Student: A tyrosine sits on a loop just past a strand rich in serine and threonine. What site is this?

Tutor: It belongs to our target, a DUF4354 family protein from the Brucella/Ochrobactrum group. All structures and binding changes here are computed by a model, not measured.

Student: The target's sequence is MYKKYFIATFVAFSSLAMAQASYAETASTNDLMIIATPKTQSATSSGYKVFFSQTFDIGVANTGATDINLDKVCFIALGDKGKTFNADTIDQKLTSGLLKSGESVKGFAAFAGSDKSIYDVRIVKASESCK

The starting minibinder's is NNPNAVWTKKDKELLKEIVKIMLKPSSLSEINEKILKVLNKLGIGDLILFAEVDPEGIKTVNLIFKTDGQEKQILIKAKGGKILYLYPN

How do they meet?

Tutor: The binder's first strand pairs with that target strand: Leu49, Ala51 and Val53 form backbone hydrogen bonds with target Ser45, Ala43 and Gln41. The binder's second helix lies alongside. Each round edits the best design so far, the reference.

Student: The first round is N32E, in that helix. Asn32 only grazes target Ala43 and Ser45. What happens?

Tutor: It gives a predicted loss, and the binder can no longer be placed with confidence. A longer, charged side chain may fit poorly against the target strand.

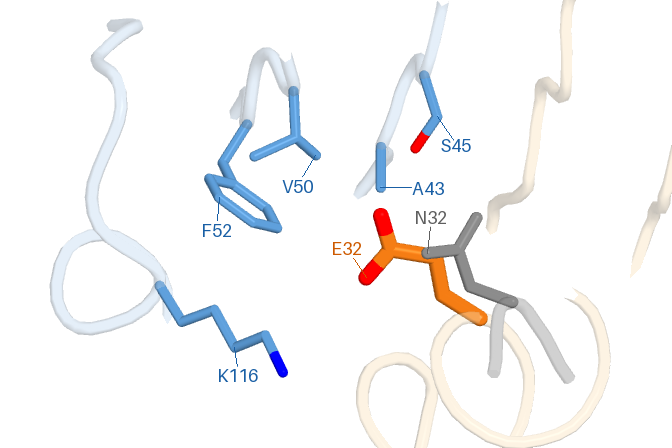
N32E near target Ala43, Ser45, Val50, Phe52 and Lys116, with the old side chain gray, the new orange and target residues blue. Throughout, dashed lines are the polar contacts of just the one model drawn; only those that persist from model to model count as bonds in the text.

Student: And A51N, where the binder's backbone pairs with target Ala43?

Tutor: A large predicted loss, with no dependable bound arrangement. Perhaps the polar amide lands where it cannot satisfy its hydrogen bonds.

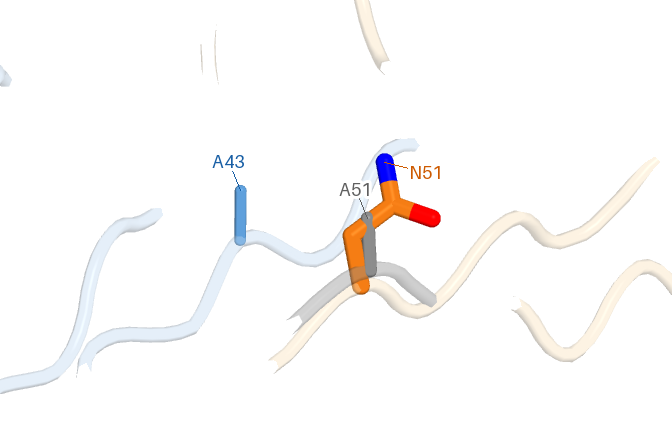
A51N, laid onto the reference's pose, beside target Ala43.

Student: What about L49Q? Leu49 pairs with target Ser45.

Tutor: The variant is predicted to bind far more weakly, and its position is uncertain. Leucine's hydrophobic side chain may help seat the strand.

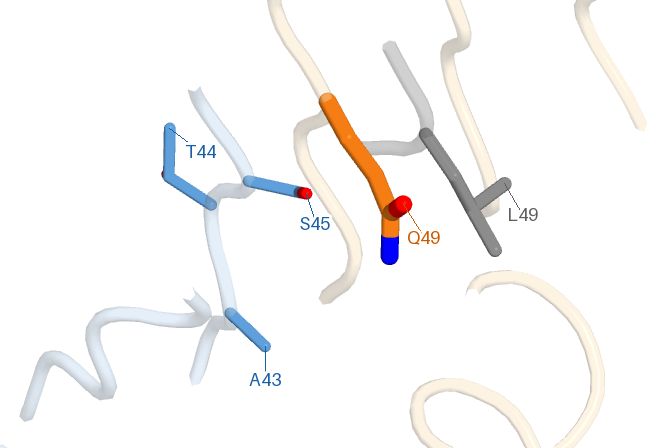
L49Q with target Ala43, Thr44 and Ser45.

Student: I48P changes a strand residue that just brushes target Thr44, Ser45 and Ser46. Does it matter?

Tutor: The predicted loss is large, and no convincing complex emerges. Proline lacks an amide hydrogen and constrains the backbone, so it probably distorts the pairing strand.

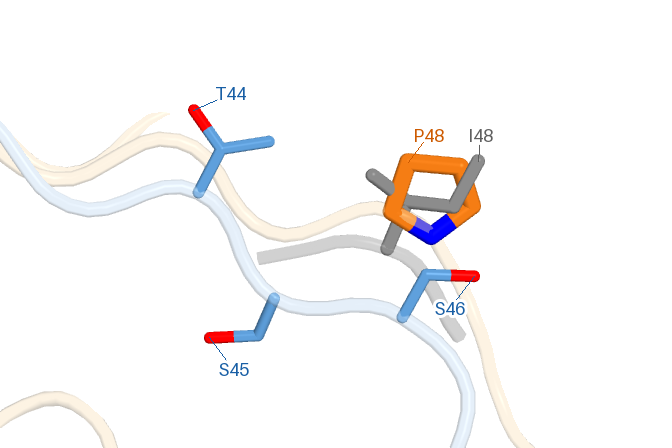
I48P beside target Thr44, Ser45 and Ser46.

Student: F50T replaces a strand phenylalanine resting against target Ser42. How does it fare?

Tutor: It brings a predicted gain and becomes the reference. Thr50 hydrogen-bonds to target Thr44. Threonine favors strands and plausibly suits these small polar neighbors better than a ring does.

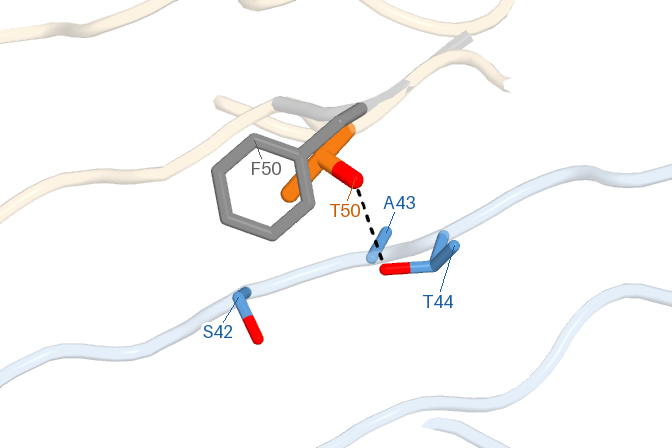
F50T with target Ser42, Ala43 and Thr44.

Student: Next is N40K. Asn40, in the binder's helix, has no lasting contact with the target.

Tutor: This design is predicted to bind more tightly, so the reference now carries F50T/N40K. Lys40 lies against the loop tyrosine, target Tyr48, perhaps because its long chain can reach the ring. Binder Ile44 and Leu47 gain backbone hydrogen bonds to target Tyr48 and Gly47, and binder Asn32 meets target Ala43, though Thr50 loses its new bond.

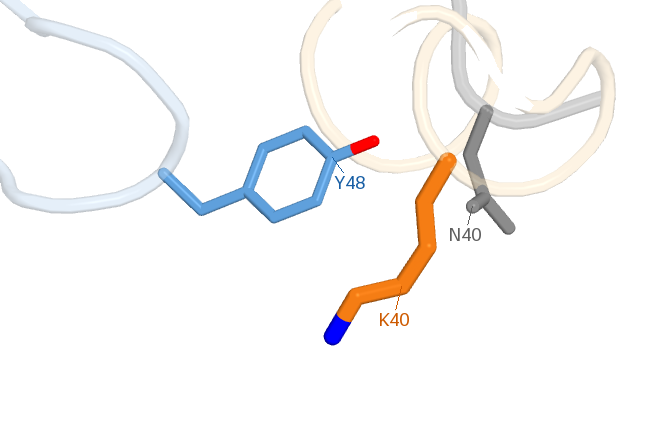
N40K and target Tyr48.

Student: What of I48N? In this reference, Ile48 lightly touches target Thr44 and Ser45.

Tutor: Predicted binding is about the same, so the reference stays. Asn48 skims target Ser45 and Ser46. That suggests proline's trouble here lies in the backbone.

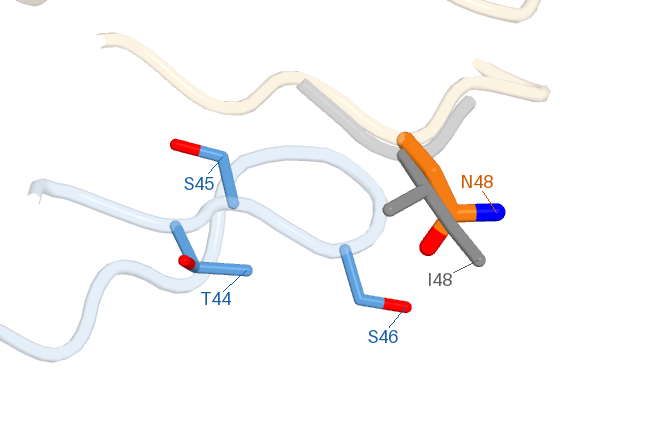
I48N near target Thr44, Ser45 and Ser46.

Student: And L36P, at a helix leucine that leans on target Ser45?

Tutor: That is a predicted loss. Pro36 makes no stable target contact, and binder Leu28, Asn32 and Lys40 each lose packing, despite added hydrogen bonds along the strand. Both the missing leucine and a disturbed helix could contribute.

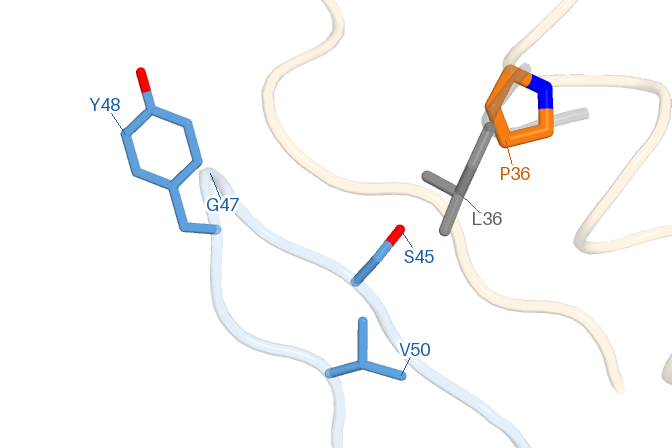
L36P among target Ser45, Gly47, Tyr48 and Val50.

Student: L28A shortens a helix residue touching target Gln41, Ser42 and Tyr119. What follows?

Tutor: A predicted gain, making F50T/N40K/L28A the reference. Ala28 keeps only the Ser42 contact, while binder Ser29 now reaches target Phe52. Less bulk may let the helix settle better.

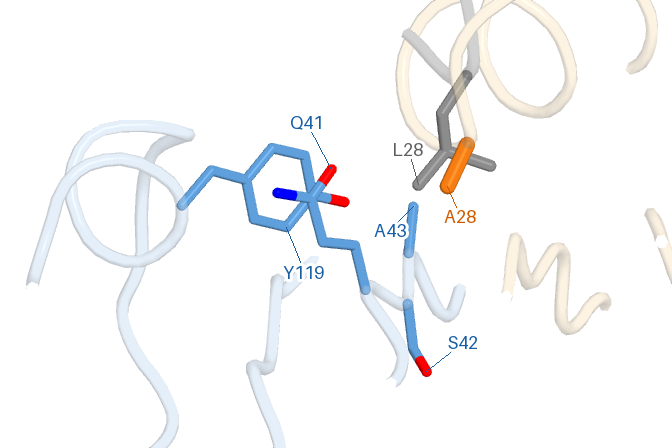
L28A with target Gln41, Ser42, Ala43 and Tyr119.

Student: Then S29A? Ser29 sits against target Phe52 and Lys116.

Tutor: The prediction hardly moves, and the edit is not kept. Alanine holds both contacts, so the hydroxyl seems dispensable.

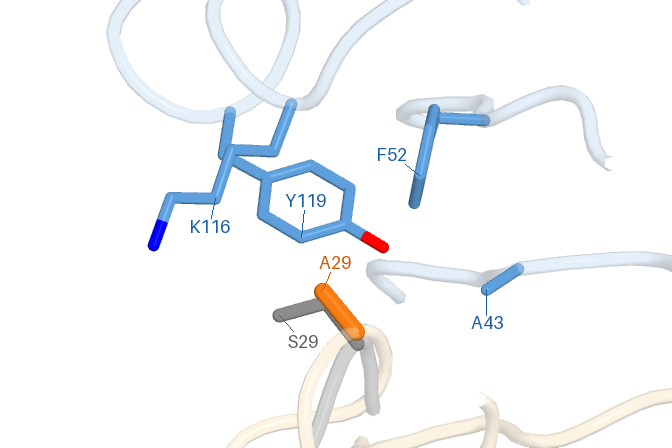
S29A near target Ala43, Phe52, Lys116 and Tyr119.

Student: A51Y returns to the strand residue paired with target Ala43. How does a ring do?

Tutor: It is predicted to bind much more weakly. The backbone bond survives, but binder Ala28 and Ser29 lose target Ser42 and Phe52, respectively. The ring may push the helix away.

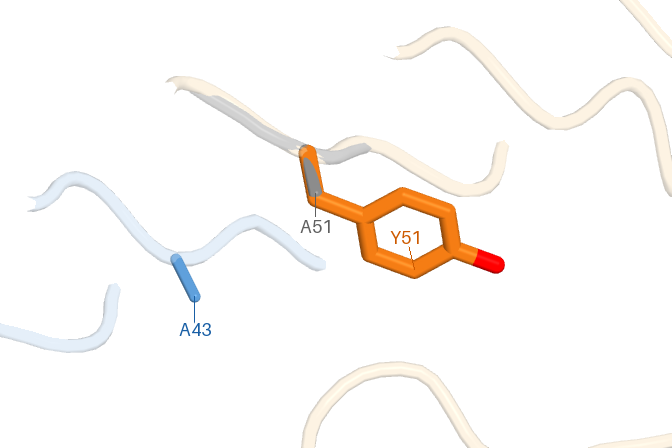
A51Y beside target Ala43.

Student: What about L36S, again at the leucine against target Ser45?

Tutor: The result is a predicted loss. Ser36 scarcely reaches that serine, and binder Lys40, Ile44 and Leu47 lose contacts with the target's Gly47–Tyr48 loop, although hydrogen bonds form elsewhere. Taken with proline, this suggests leucine's bulk supports that end of the interface.

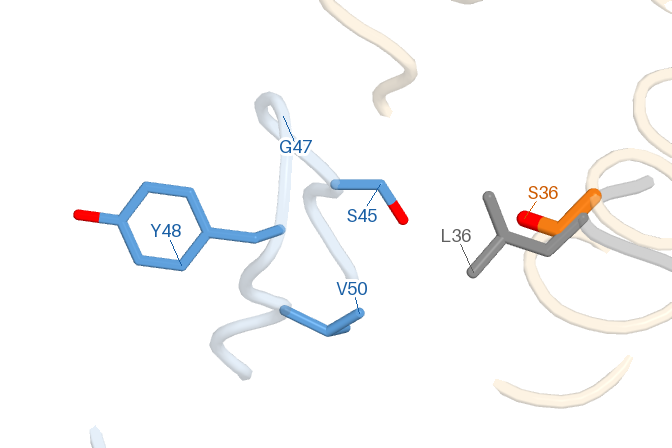
L36S with target Ser45, Gly47, Tyr48 and Val50.

Student: And A51V, in place of the alanine bonded to target Ala43?

Tutor: Predicted binding is essentially level, so alanine stays. The pairing holds, while binder Glu52 loses touch with target Ser42. A compact nonpolar side chain apparently fits.

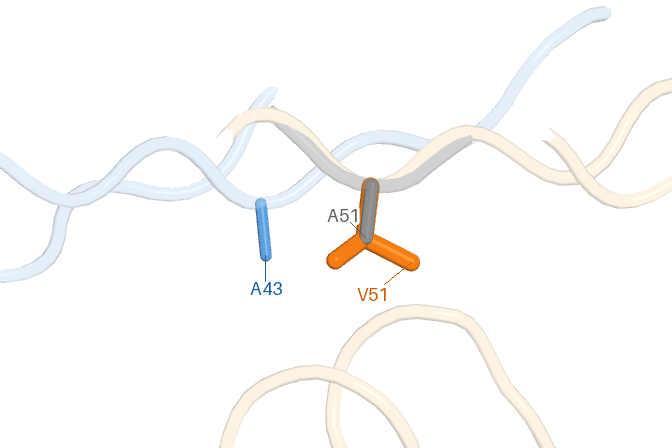
A51V next to target Ala43.

Student: L49T puts threonine where leucine pairs with target Ser45. What does that give?

Tutor: A predicted loss. That pairing persists, but binder Lys40 and Ile44 let go of target Tyr48, and binder Leu47 shifts its hydrogen bond from target Gly47 to Ser46. As with glutamine, a more polar residue may not supply leucine's support.

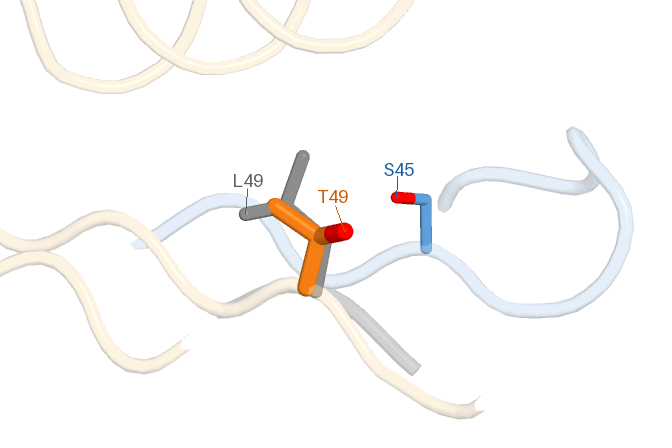
L49T and target Ser45.

Student: How about A51M, at the same backbone partner of target Ala43 as before?

Tutor: It is predicted to bind more weakly. The backbone bond remains and binder Ala28 even gains target Gln41, so the contacts don't explain it. Methionine may simply be too long.

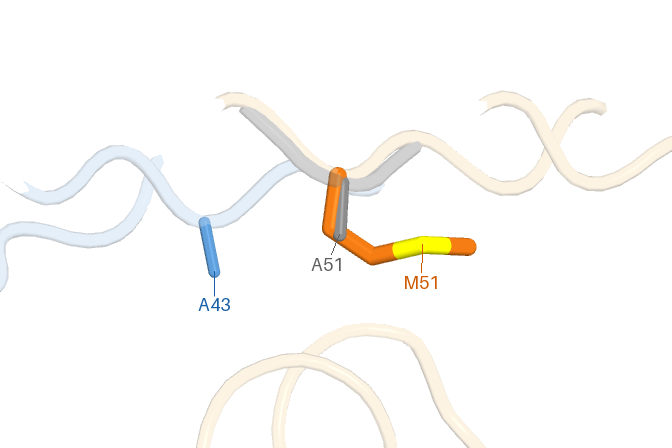
A51M with target Ala43.

Student: A28Q lengthens the helix alanine that rests on target Ser42. What is the outcome?

Tutor: The edit carries a predicted loss. Gln28 touches target Gln41, Ser42 and Ala43 and hydrogen-bonds to target Tyr119, yet binder Ser29 loses target Phe52. Like leucine, it may buy its own contacts at the cost of the helix's fit.

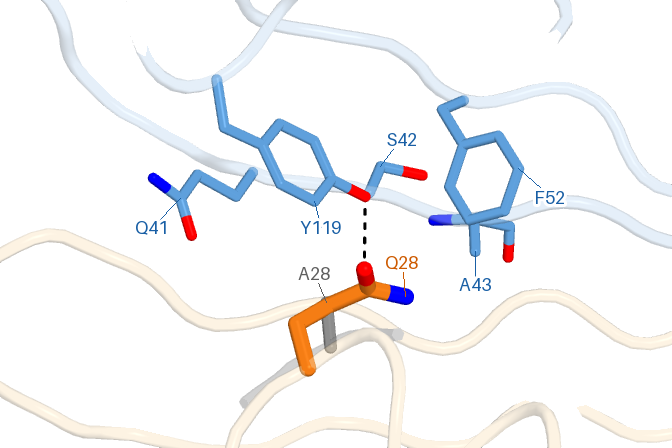
A28Q among target Gln41, Ser42, Ala43, Phe52 and Tyr119.

Student: And G45Q? This binder loop glycine is in faint contact with target Gly47 and Tyr48.

Tutor: No appreciable change is predicted, and the reference stands. Gln45 lies against target Tyr48, with no evident net benefit.

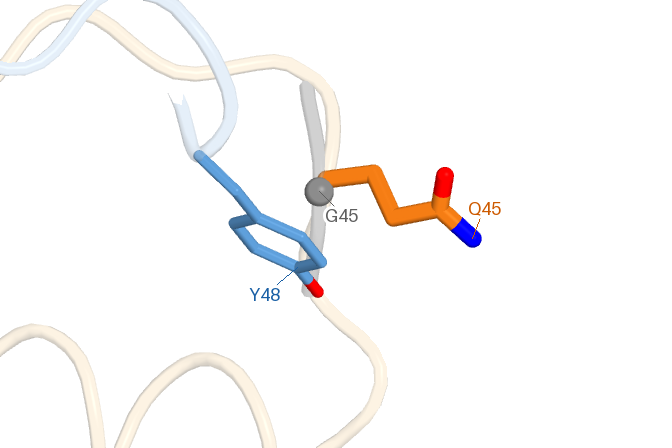
G45Q beside target Tyr48.

Student: Which design ranks highest overall?

Tutor: L28A/N40K/F50T, with a large predicted gain over the start and a confidently modelled interface. Its sequence is NNPNAVWTKKDKELLKEIVKIMLKPSSASEINEKILKVLKKLGIGDLILTAEVDPEGIKTVNLIFKTDGQEKQILIKAKGGKILYLYPN

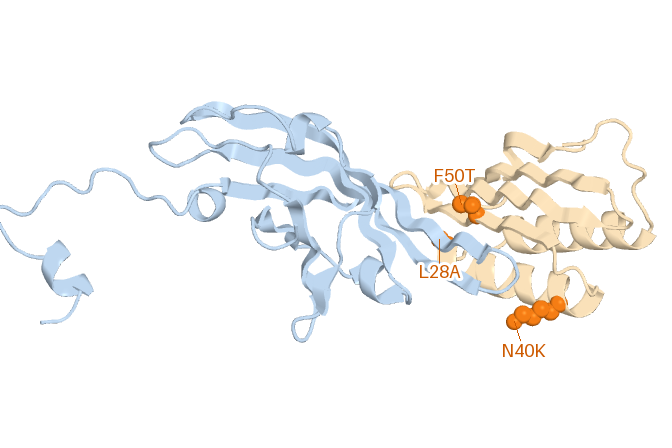
The final complex, with the target pale blue, the binder pale orange and the side chains changed by L28A/N40K/F50T as orange spheres.

Student: So what does this target want from a binder?

Tutor: The predictions favor a paired strand, with binder Leu47, Leu49, Ala51 and Val53 bonding through their backbones to target Gly47, Ser45, Ala43 and Gln41. Side chains still matter along that binder strand: leucine is preferred at 49, alanine or valine at 51, and threonine over phenylalanine at 50.

On the binder's helix, they favor a small residue at 28, serine or alanine at 29 against target Phe52, asparagine over glutamate at 32, leucine at 36, and lysine at 40 against target Tyr48. They disfavor proline at binder positions 36 and 48, polar replacements at 36, 49 and 51, and bulk at 28 or 51, even when it adds contacts.